# A nanobody against UPF0225 protein XC_4246

The target is UPF0225 protein XC_4246 from Xanthomonas campestris pv. campestris.

Target sequence: MSPSTPTDPCPCGRAAGYAQCCGQYHAGAAAPDAETLMRARYSAYVRRNVDYLLASWHPSTRPAELALDEGGRTTWLGLNVQRAIATGADTAEVVFLARYRIGGGSAVRMTEHSRFVREDGHWYYLDAR

Starting nanobody, numbered sequentially along the chain: QLQLVESGGGLVQAGGSMRLSCAASGSVSNYGYGWHRQAPGKQRELVAAIFGDATSPDDSVKGRFTISRDNTKNTVYLQMNSLKVEDTAVYYCARSYEFGLAWNYWGQGTQVTVSS

All structures and outcomes here are computed predictions; no binding has been measured.

## p.Pro57Tyr and p.Leu101Ser

Binder Pro57 in CDR2 becomes tyrosine, and Leu101 in CDR3 becomes serine. The starting nanobody cannot be placed reliably on the target, so its contacts are unknown. Predicted binding is probably reduced. The mutant cannot be placed either, and the start remains the running best.

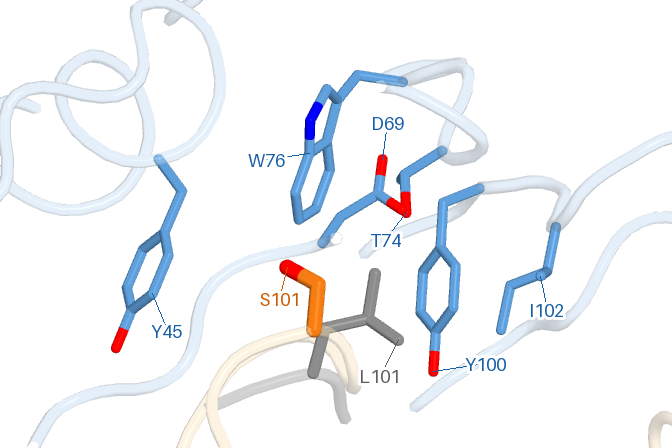
Binder p.Leu101Ser, with the old side chain gray, the new one orange and target residues, including Tyr45, Thr74 and Trp76, blue. Each close-up shows one of several predicted models, with close polar atoms joined by dashes; a bond that most other predictions lack is treated as absent in the text.

## p.Trp103Val and p.Asn104Phe

In the binder's CDR3, Trp103 shrinks to valine while polar Asn104 becomes aromatic. Predicted binding is essentially unchanged, and no dependable interface emerges.

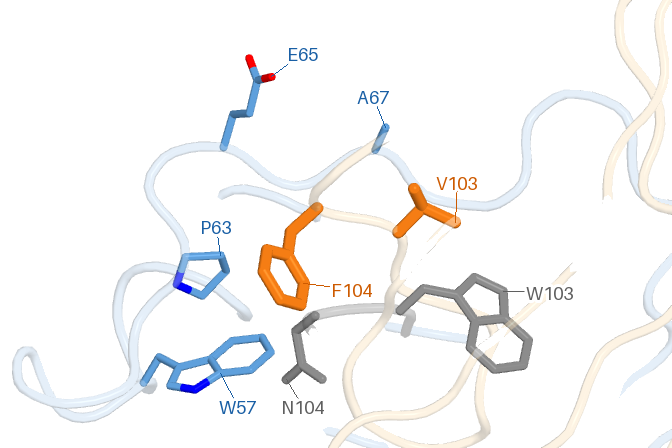
Binder p.Trp103Val and p.Asn104Phe with target Trp57, Pro63, Glu65 and Ala67.

## p.Phe99Met and p.Ala102Tyr

Flexible methionine replaces the ring of binder Phe99, and bulky tyrosine replaces Ala102, both in CDR3. This mutant is predicted to bind worse than the start. Its placement is too uncertain to show why.

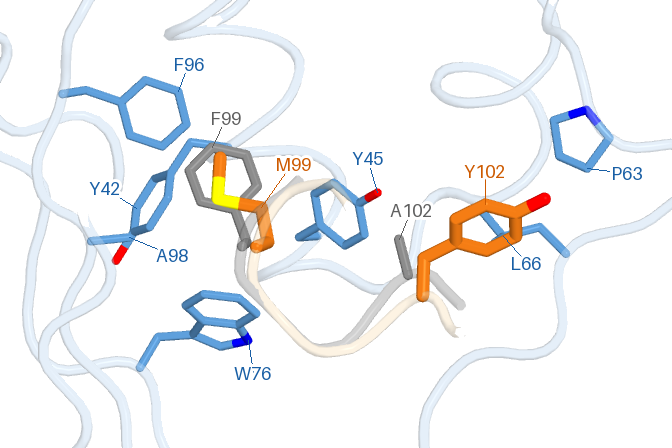
Binder p.Phe99Met and p.Ala102Tyr with target Tyr42, Tyr45, Trp76 and Phe96.

## p.Phe51Tyr and p.Phe99Tyr

Binder Phe51 in CDR2 and Phe99 in CDR3 each keep their ring and gain a hydroxyl. Predicted binding stays about the same, and neither hydroxyl can be assigned a partner.

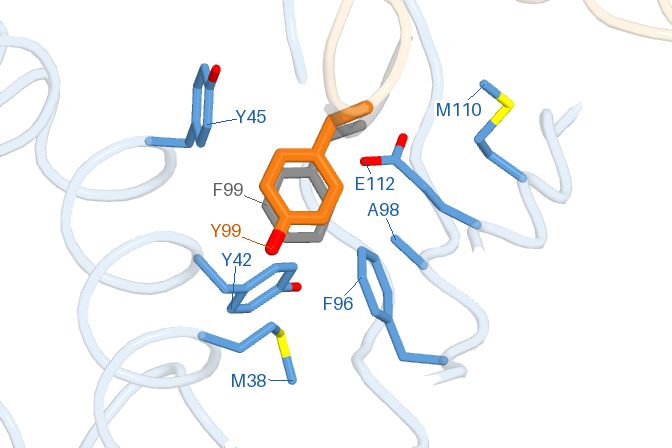
Binder p.Phe99Tyr with target Tyr42, Tyr45, Phe96 and Met110.

## p.Phe51Trp and p.Glu98Ile

Binder Phe51 grows to tryptophan, and Glu98 in CDR3 trades its charge for a branched hydrocarbon. Predicted binding is reduced. Added bulk or lost charge could be responsible, but no reliable geometry distinguishes them.

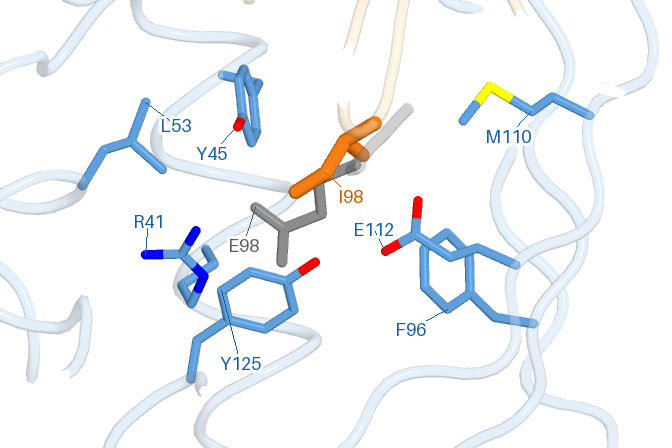
Binder p.Glu98Ile with target Arg41, Tyr45 and Tyr125.

## p.Gly32Ala and p.Ser56Ala

Alanine adds a methyl group at binder Gly32 in CDR1 and removes the hydroxyl of Ser56 in CDR2. The mutant is predicted to bind about as well as the start, and its position remains unsettled.

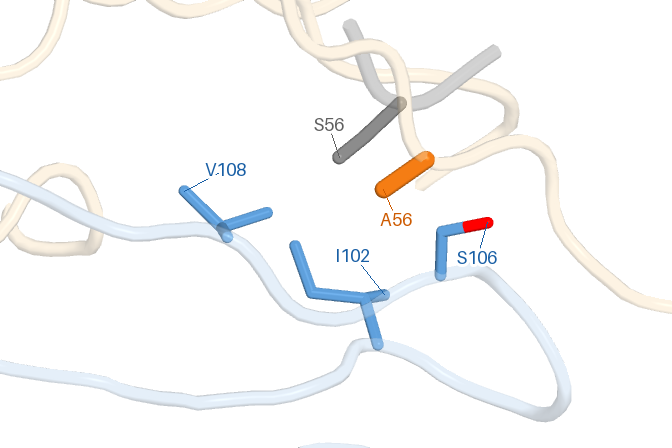
Binder p.Ser56Ala with target Ile102, Ser106 and Val108.

## p.Phe99Trp and p.Leu101Met

Two hydrophobic CDR3 residues change shape: binder Phe99 takes a larger ring and Leu101 an unbranched chain. The pair leaves predicted binding roughly unchanged, with no trustworthy contacts.

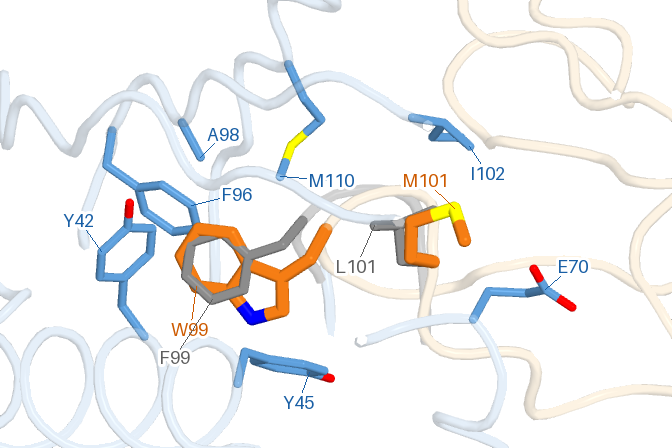
Binder p.Phe99Trp and p.Leu101Met with target Tyr42, Tyr45, Phe96 and Ile102.

## p.Ser56Tyr and p.Leu101Met

Methionine at binder position 101 now accompanies a large aromatic in place of Ser56. Predicted binding stays level with the start, and the interface is still undefined.

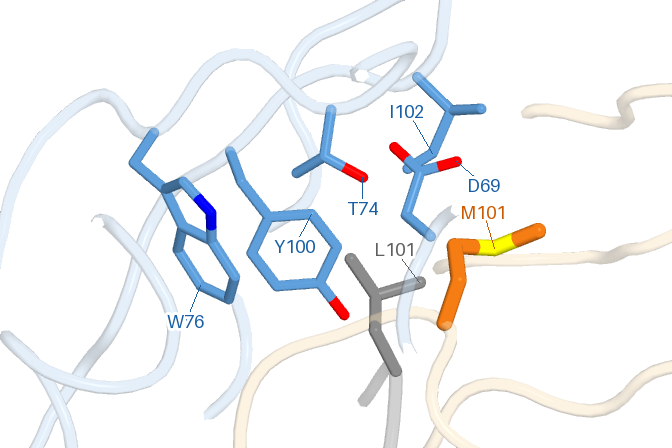
Binder p.Leu101Met with target Thr74, Trp76 and Tyr100.

## p.Phe99Trp and p.Ala102Ser

Binder Phe99 becomes tryptophan while Ala102 gains a hydroxyl. The mutant is predicted to bind worse and has no reliable placement. The same tryptophan was tolerated alongside p.Leu101Met, which casts suspicion on the serine without isolating it.

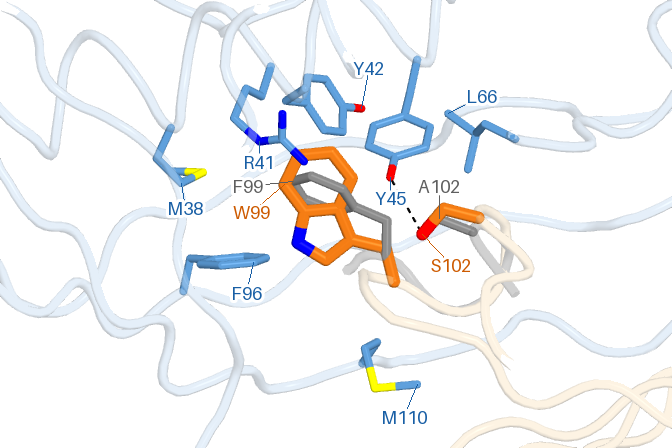
Binder p.Phe99Trp and p.Ala102Ser with target Tyr42, Tyr45, Leu66 and Phe96.

## p.Phe99Thr and p.Asn104Tyr

Small, polar threonine replaces binder Phe99, and tyrosine replaces Asn104. Predicted binding is about unchanged, so the start remains the running best.

This mutant can, however, be placed. Binder Thr99 rests against target Phe96, Ala98 and Met110, with backbone hydrogen bonds to target Tyr100 and Glu112, while binder Tyr104 meets target Pro63. A definable interface does not by itself mean better predicted binding.

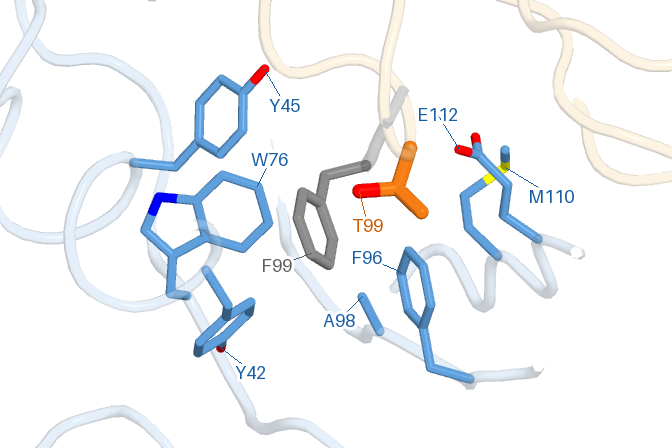
Binder p.Phe99Thr with target Phe96, Ala98, Met110 and Glu112.

## p.Phe51Tyr and p.Phe99Trp

Binder Phe51 and Phe99 both become larger aromatics capable of hydrogen bonding. Predicted binding is much the same as for the start, and the contacts are unresolved.

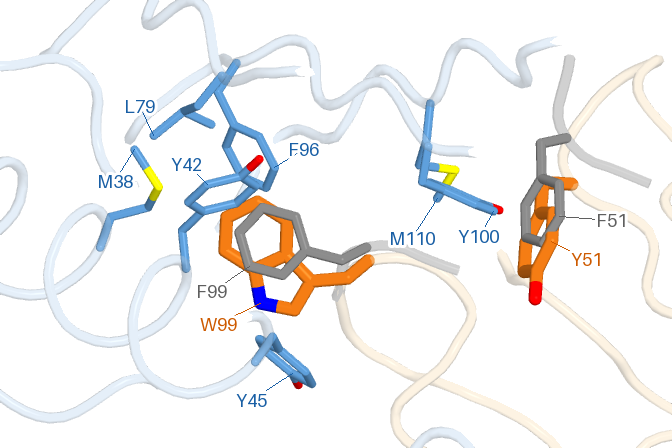
Binder p.Phe99Trp and p.Phe51Tyr with target Tyr42, Phe96, Tyr100 and Met110.

## p.Ala54Gly and p.Leu101Ser

Binder Ala54 in CDR2 loses its methyl group, and Leu101 becomes small and polar. Predicted binding shows no appreciable change, and the nanobody finds no clear position.

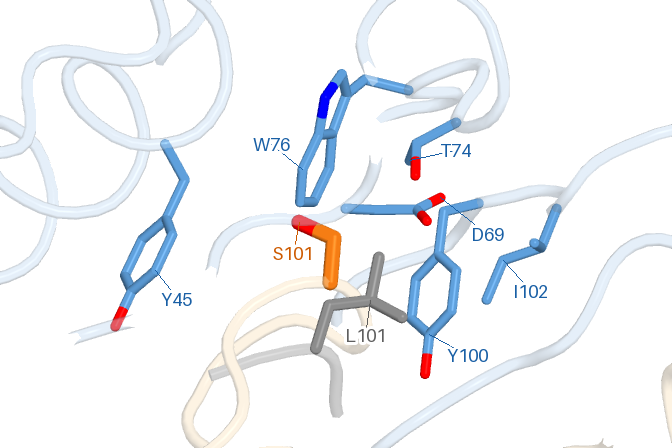
Binder p.Leu101Ser with target Tyr45, Thr74, Trp76 and Tyr100.

## p.Pro57Tyr and p.Gly100Val

Tyrosine replaces binder Pro57, and valine replaces Gly100 in CDR3; neither old residue has known contacts. The mutant is predicted to bind better and becomes the running best, carrying both swaps forward.

Binder Val100 lies against target Tyr100, whereas binder Tyr57 only grazes target Ile102 and Gly105. Valine plausibly offers the ring a nonpolar surface and stiffens a loop that glycine leaves flexible. The tyrosine brought no gain when paired with p.Leu101Ser, which also points toward valine, although neither swap is tested alone.

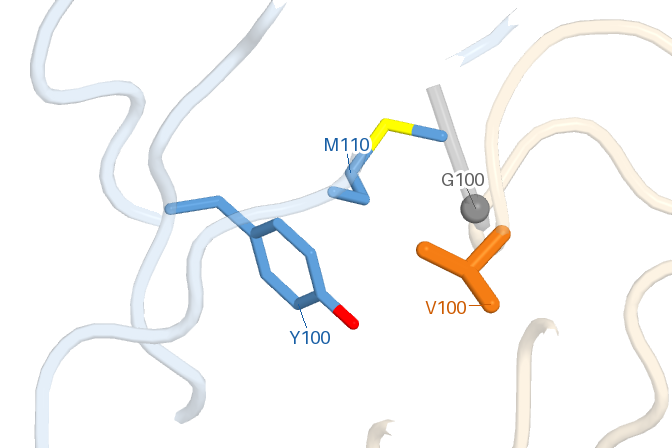
Binder p.Gly100Val with target Tyr100 and Met110.

## p.Phe51Lys and p.Ser56Ala

Binder Phe51, which leans on target Met110 and Glu112 in the running best, becomes lysine. Binder Ser56, which hydrogen bonds to target Tyr100 and touches target Tyr100, Ile102 and Val108, becomes alanine. Predicted binding is greatly improved, and both swaps join the running best.

Lys51 keeps the contact with target Met110 and forms a salt bridge to Glu112. Lysine seems well matched to this strand, offering a hydrocarbon stem to the methionine and a positive tip to the acid. Ala56 gives up the hydrogen bond but retains the same largely nonpolar neighbours.

Elsewhere, binder Asp59 exchanges a hydrogen bond to the backbone of target Gly105 for a salt bridge with target Arg73, and binder Trp103 reaches target Ala67. The lysine's charge pairing is an attractive explanation, but alanine and these shifts may contribute.

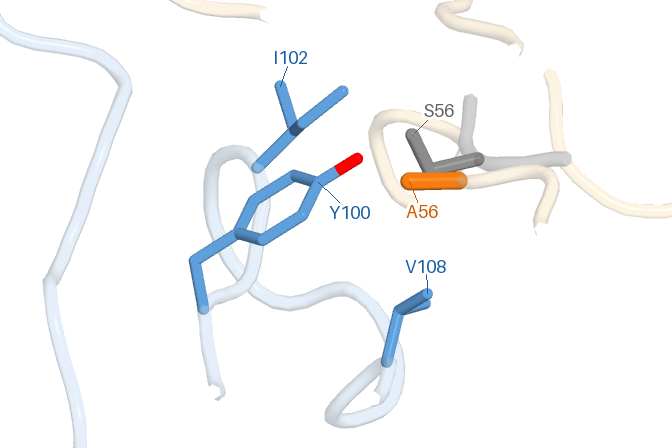
Binder p.Ser56Ala with target Tyr100, Ile102 and Val108.

## p.Thr55Phe and p.Asn104Trp

Binder Thr55 in CDR2, which just brushes target Val108, becomes phenylalanine. Binder Asn104, resting on target Pro63, becomes tryptophan. This mutant is predicted to bind worse, and the running best stands.

The larger rings find no new partners. Binder Glu45 and Phe99 gain contact with target Arg73 and Glu112, respectively, and binder Tyr97 hydrogen bonds to the backbone of target Thr61. However, binder Arg44 loses its salt bridge to target Glu70, and binder Lys51 and Trp103 lose their packing against target Met110 and Ala67. The extra bulk may shift the interface at a net cost.

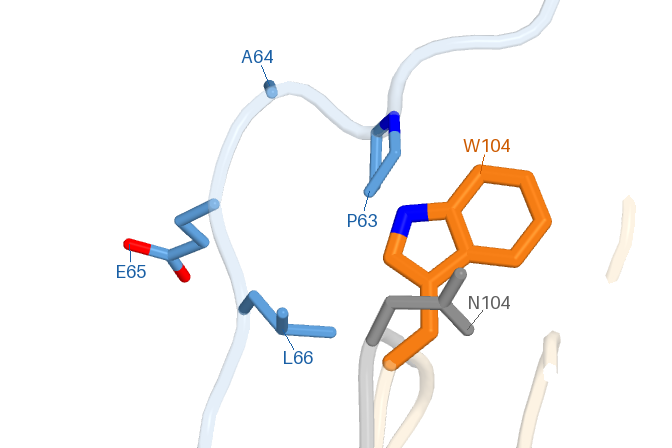
Binder p.Asn104Trp with target Pro63, Ala64, Glu65 and Leu66.

## p.Gly32Ala and p.Leu101Ser

Binder Gly32, which has no persistent target contact, becomes alanine. Binder Leu101, lying against target Thr74 and Trp76, becomes serine. Predicted binding is improved, making this the running best.

Ser101 now sits against target Tyr45, and binder Val100 gains contact with target Trp76. Binder Phe99 and Trp103 lose their packing against target Ala98 and Ala67, respectively. A smaller residue may let CDR3 settle differently, while Ala32, still without a steady partner, could act through loop shape. Neither swap featured in a gain on the starting nanobody, so the benefit probably depends on their pairing or on the swaps already adopted.

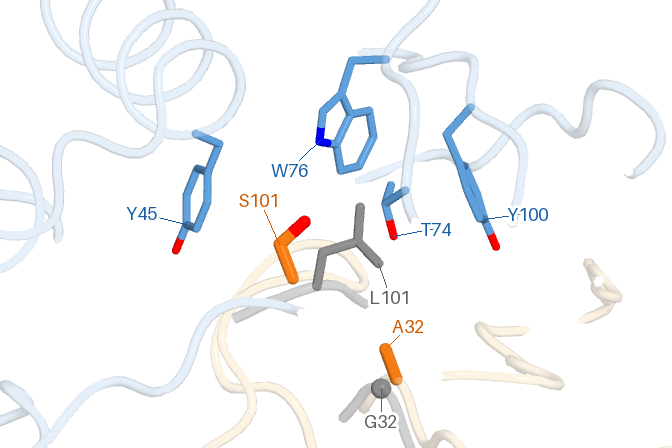
Binder p.Leu101Ser and p.Gly32Ala with target Tyr45, Thr74, Trp76 and Tyr100.

## p.Lys51Tyr and p.Val100Gly

Binder Lys51, which pairs with target Glu112 and hydrogen bonds to the backbone of target Thr111, becomes tyrosine. Binder Val100, in contact with target Trp76 and Tyr100, reverts to glycine. The mutant is predicted to bind far worse, and neither swap is kept.

The nanobody can no longer be placed reliably. Removing a charge pair and a hydrophobic contact together probably unseats it, though their shares cannot be separated.

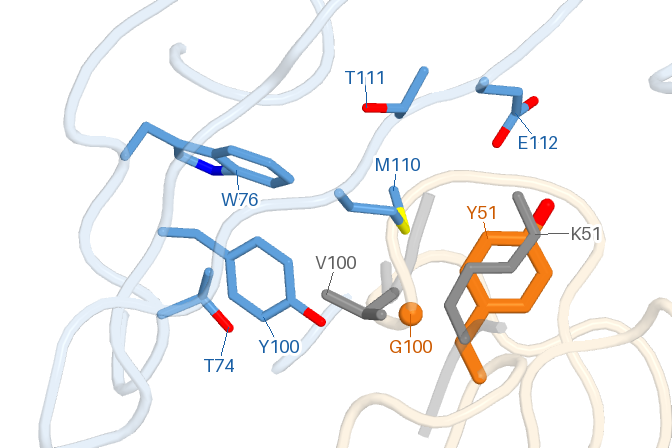
Binder p.Lys51Tyr and p.Val100Gly with target Trp76, Tyr100, Thr111 and Glu112.

## The resulting nanobody and the target's preferences

The overall best carries p.Gly32Ala, p.Phe51Lys, p.Ser56Ala, p.Pro57Tyr, p.Gly100Val and p.Leu101Ser. It is predicted to bind far better than the start, with moderate confidence in the modelled interface.

Final sequence: QLQLVESGGGLVQAGGSMRLSCAASGSVSNYAYGWHRQAPGKQRELVAAIKGDATAYDDSVKGRFTISRDNTKNTVYLQMNSLKVEDTAVYYCARSYEFVSAWNYWGQGTQVTVSS

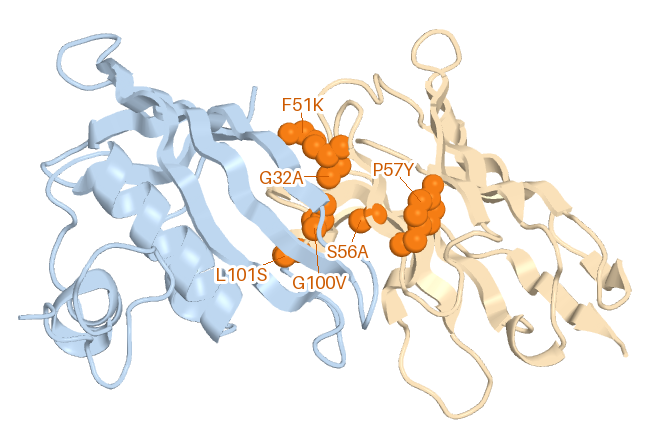
The whole final complex, with the target pale blue, the binder pale orange and side chains that differ from the start as orange spheres.

The predictions favor a CDR3 that fits the target's aromatic surface. Binder Phe99 nestles among target Tyr42, Tyr45, Trp76, Phe96 and Met110, and compact, hydrophobic Val100 meets target Trp76 and Tyr100. Small binder residues at 101 and 102 lie against target Tyr45. Binder Glu98 hydrogen bonds to that tyrosine and forms a salt bridge with target Arg41.

In CDR2, they favor a positive residue at 51 facing target Glu112 and a small nonpolar one at 56 against target Tyr100, Ile102 and Val108. Binder Glu45 and Asp58 supply acidic partners for target Arg73.

The predictions argue against losing binder Lys51 and Val100 together, or placing large aromatics at both 55 and 104. More tentatively, they discourage replacing binder Glu98 or Ala102, and no mutant that alters Phe99 shows a gain. Because every swap comes paired, these preferences are best read as applying to combinations.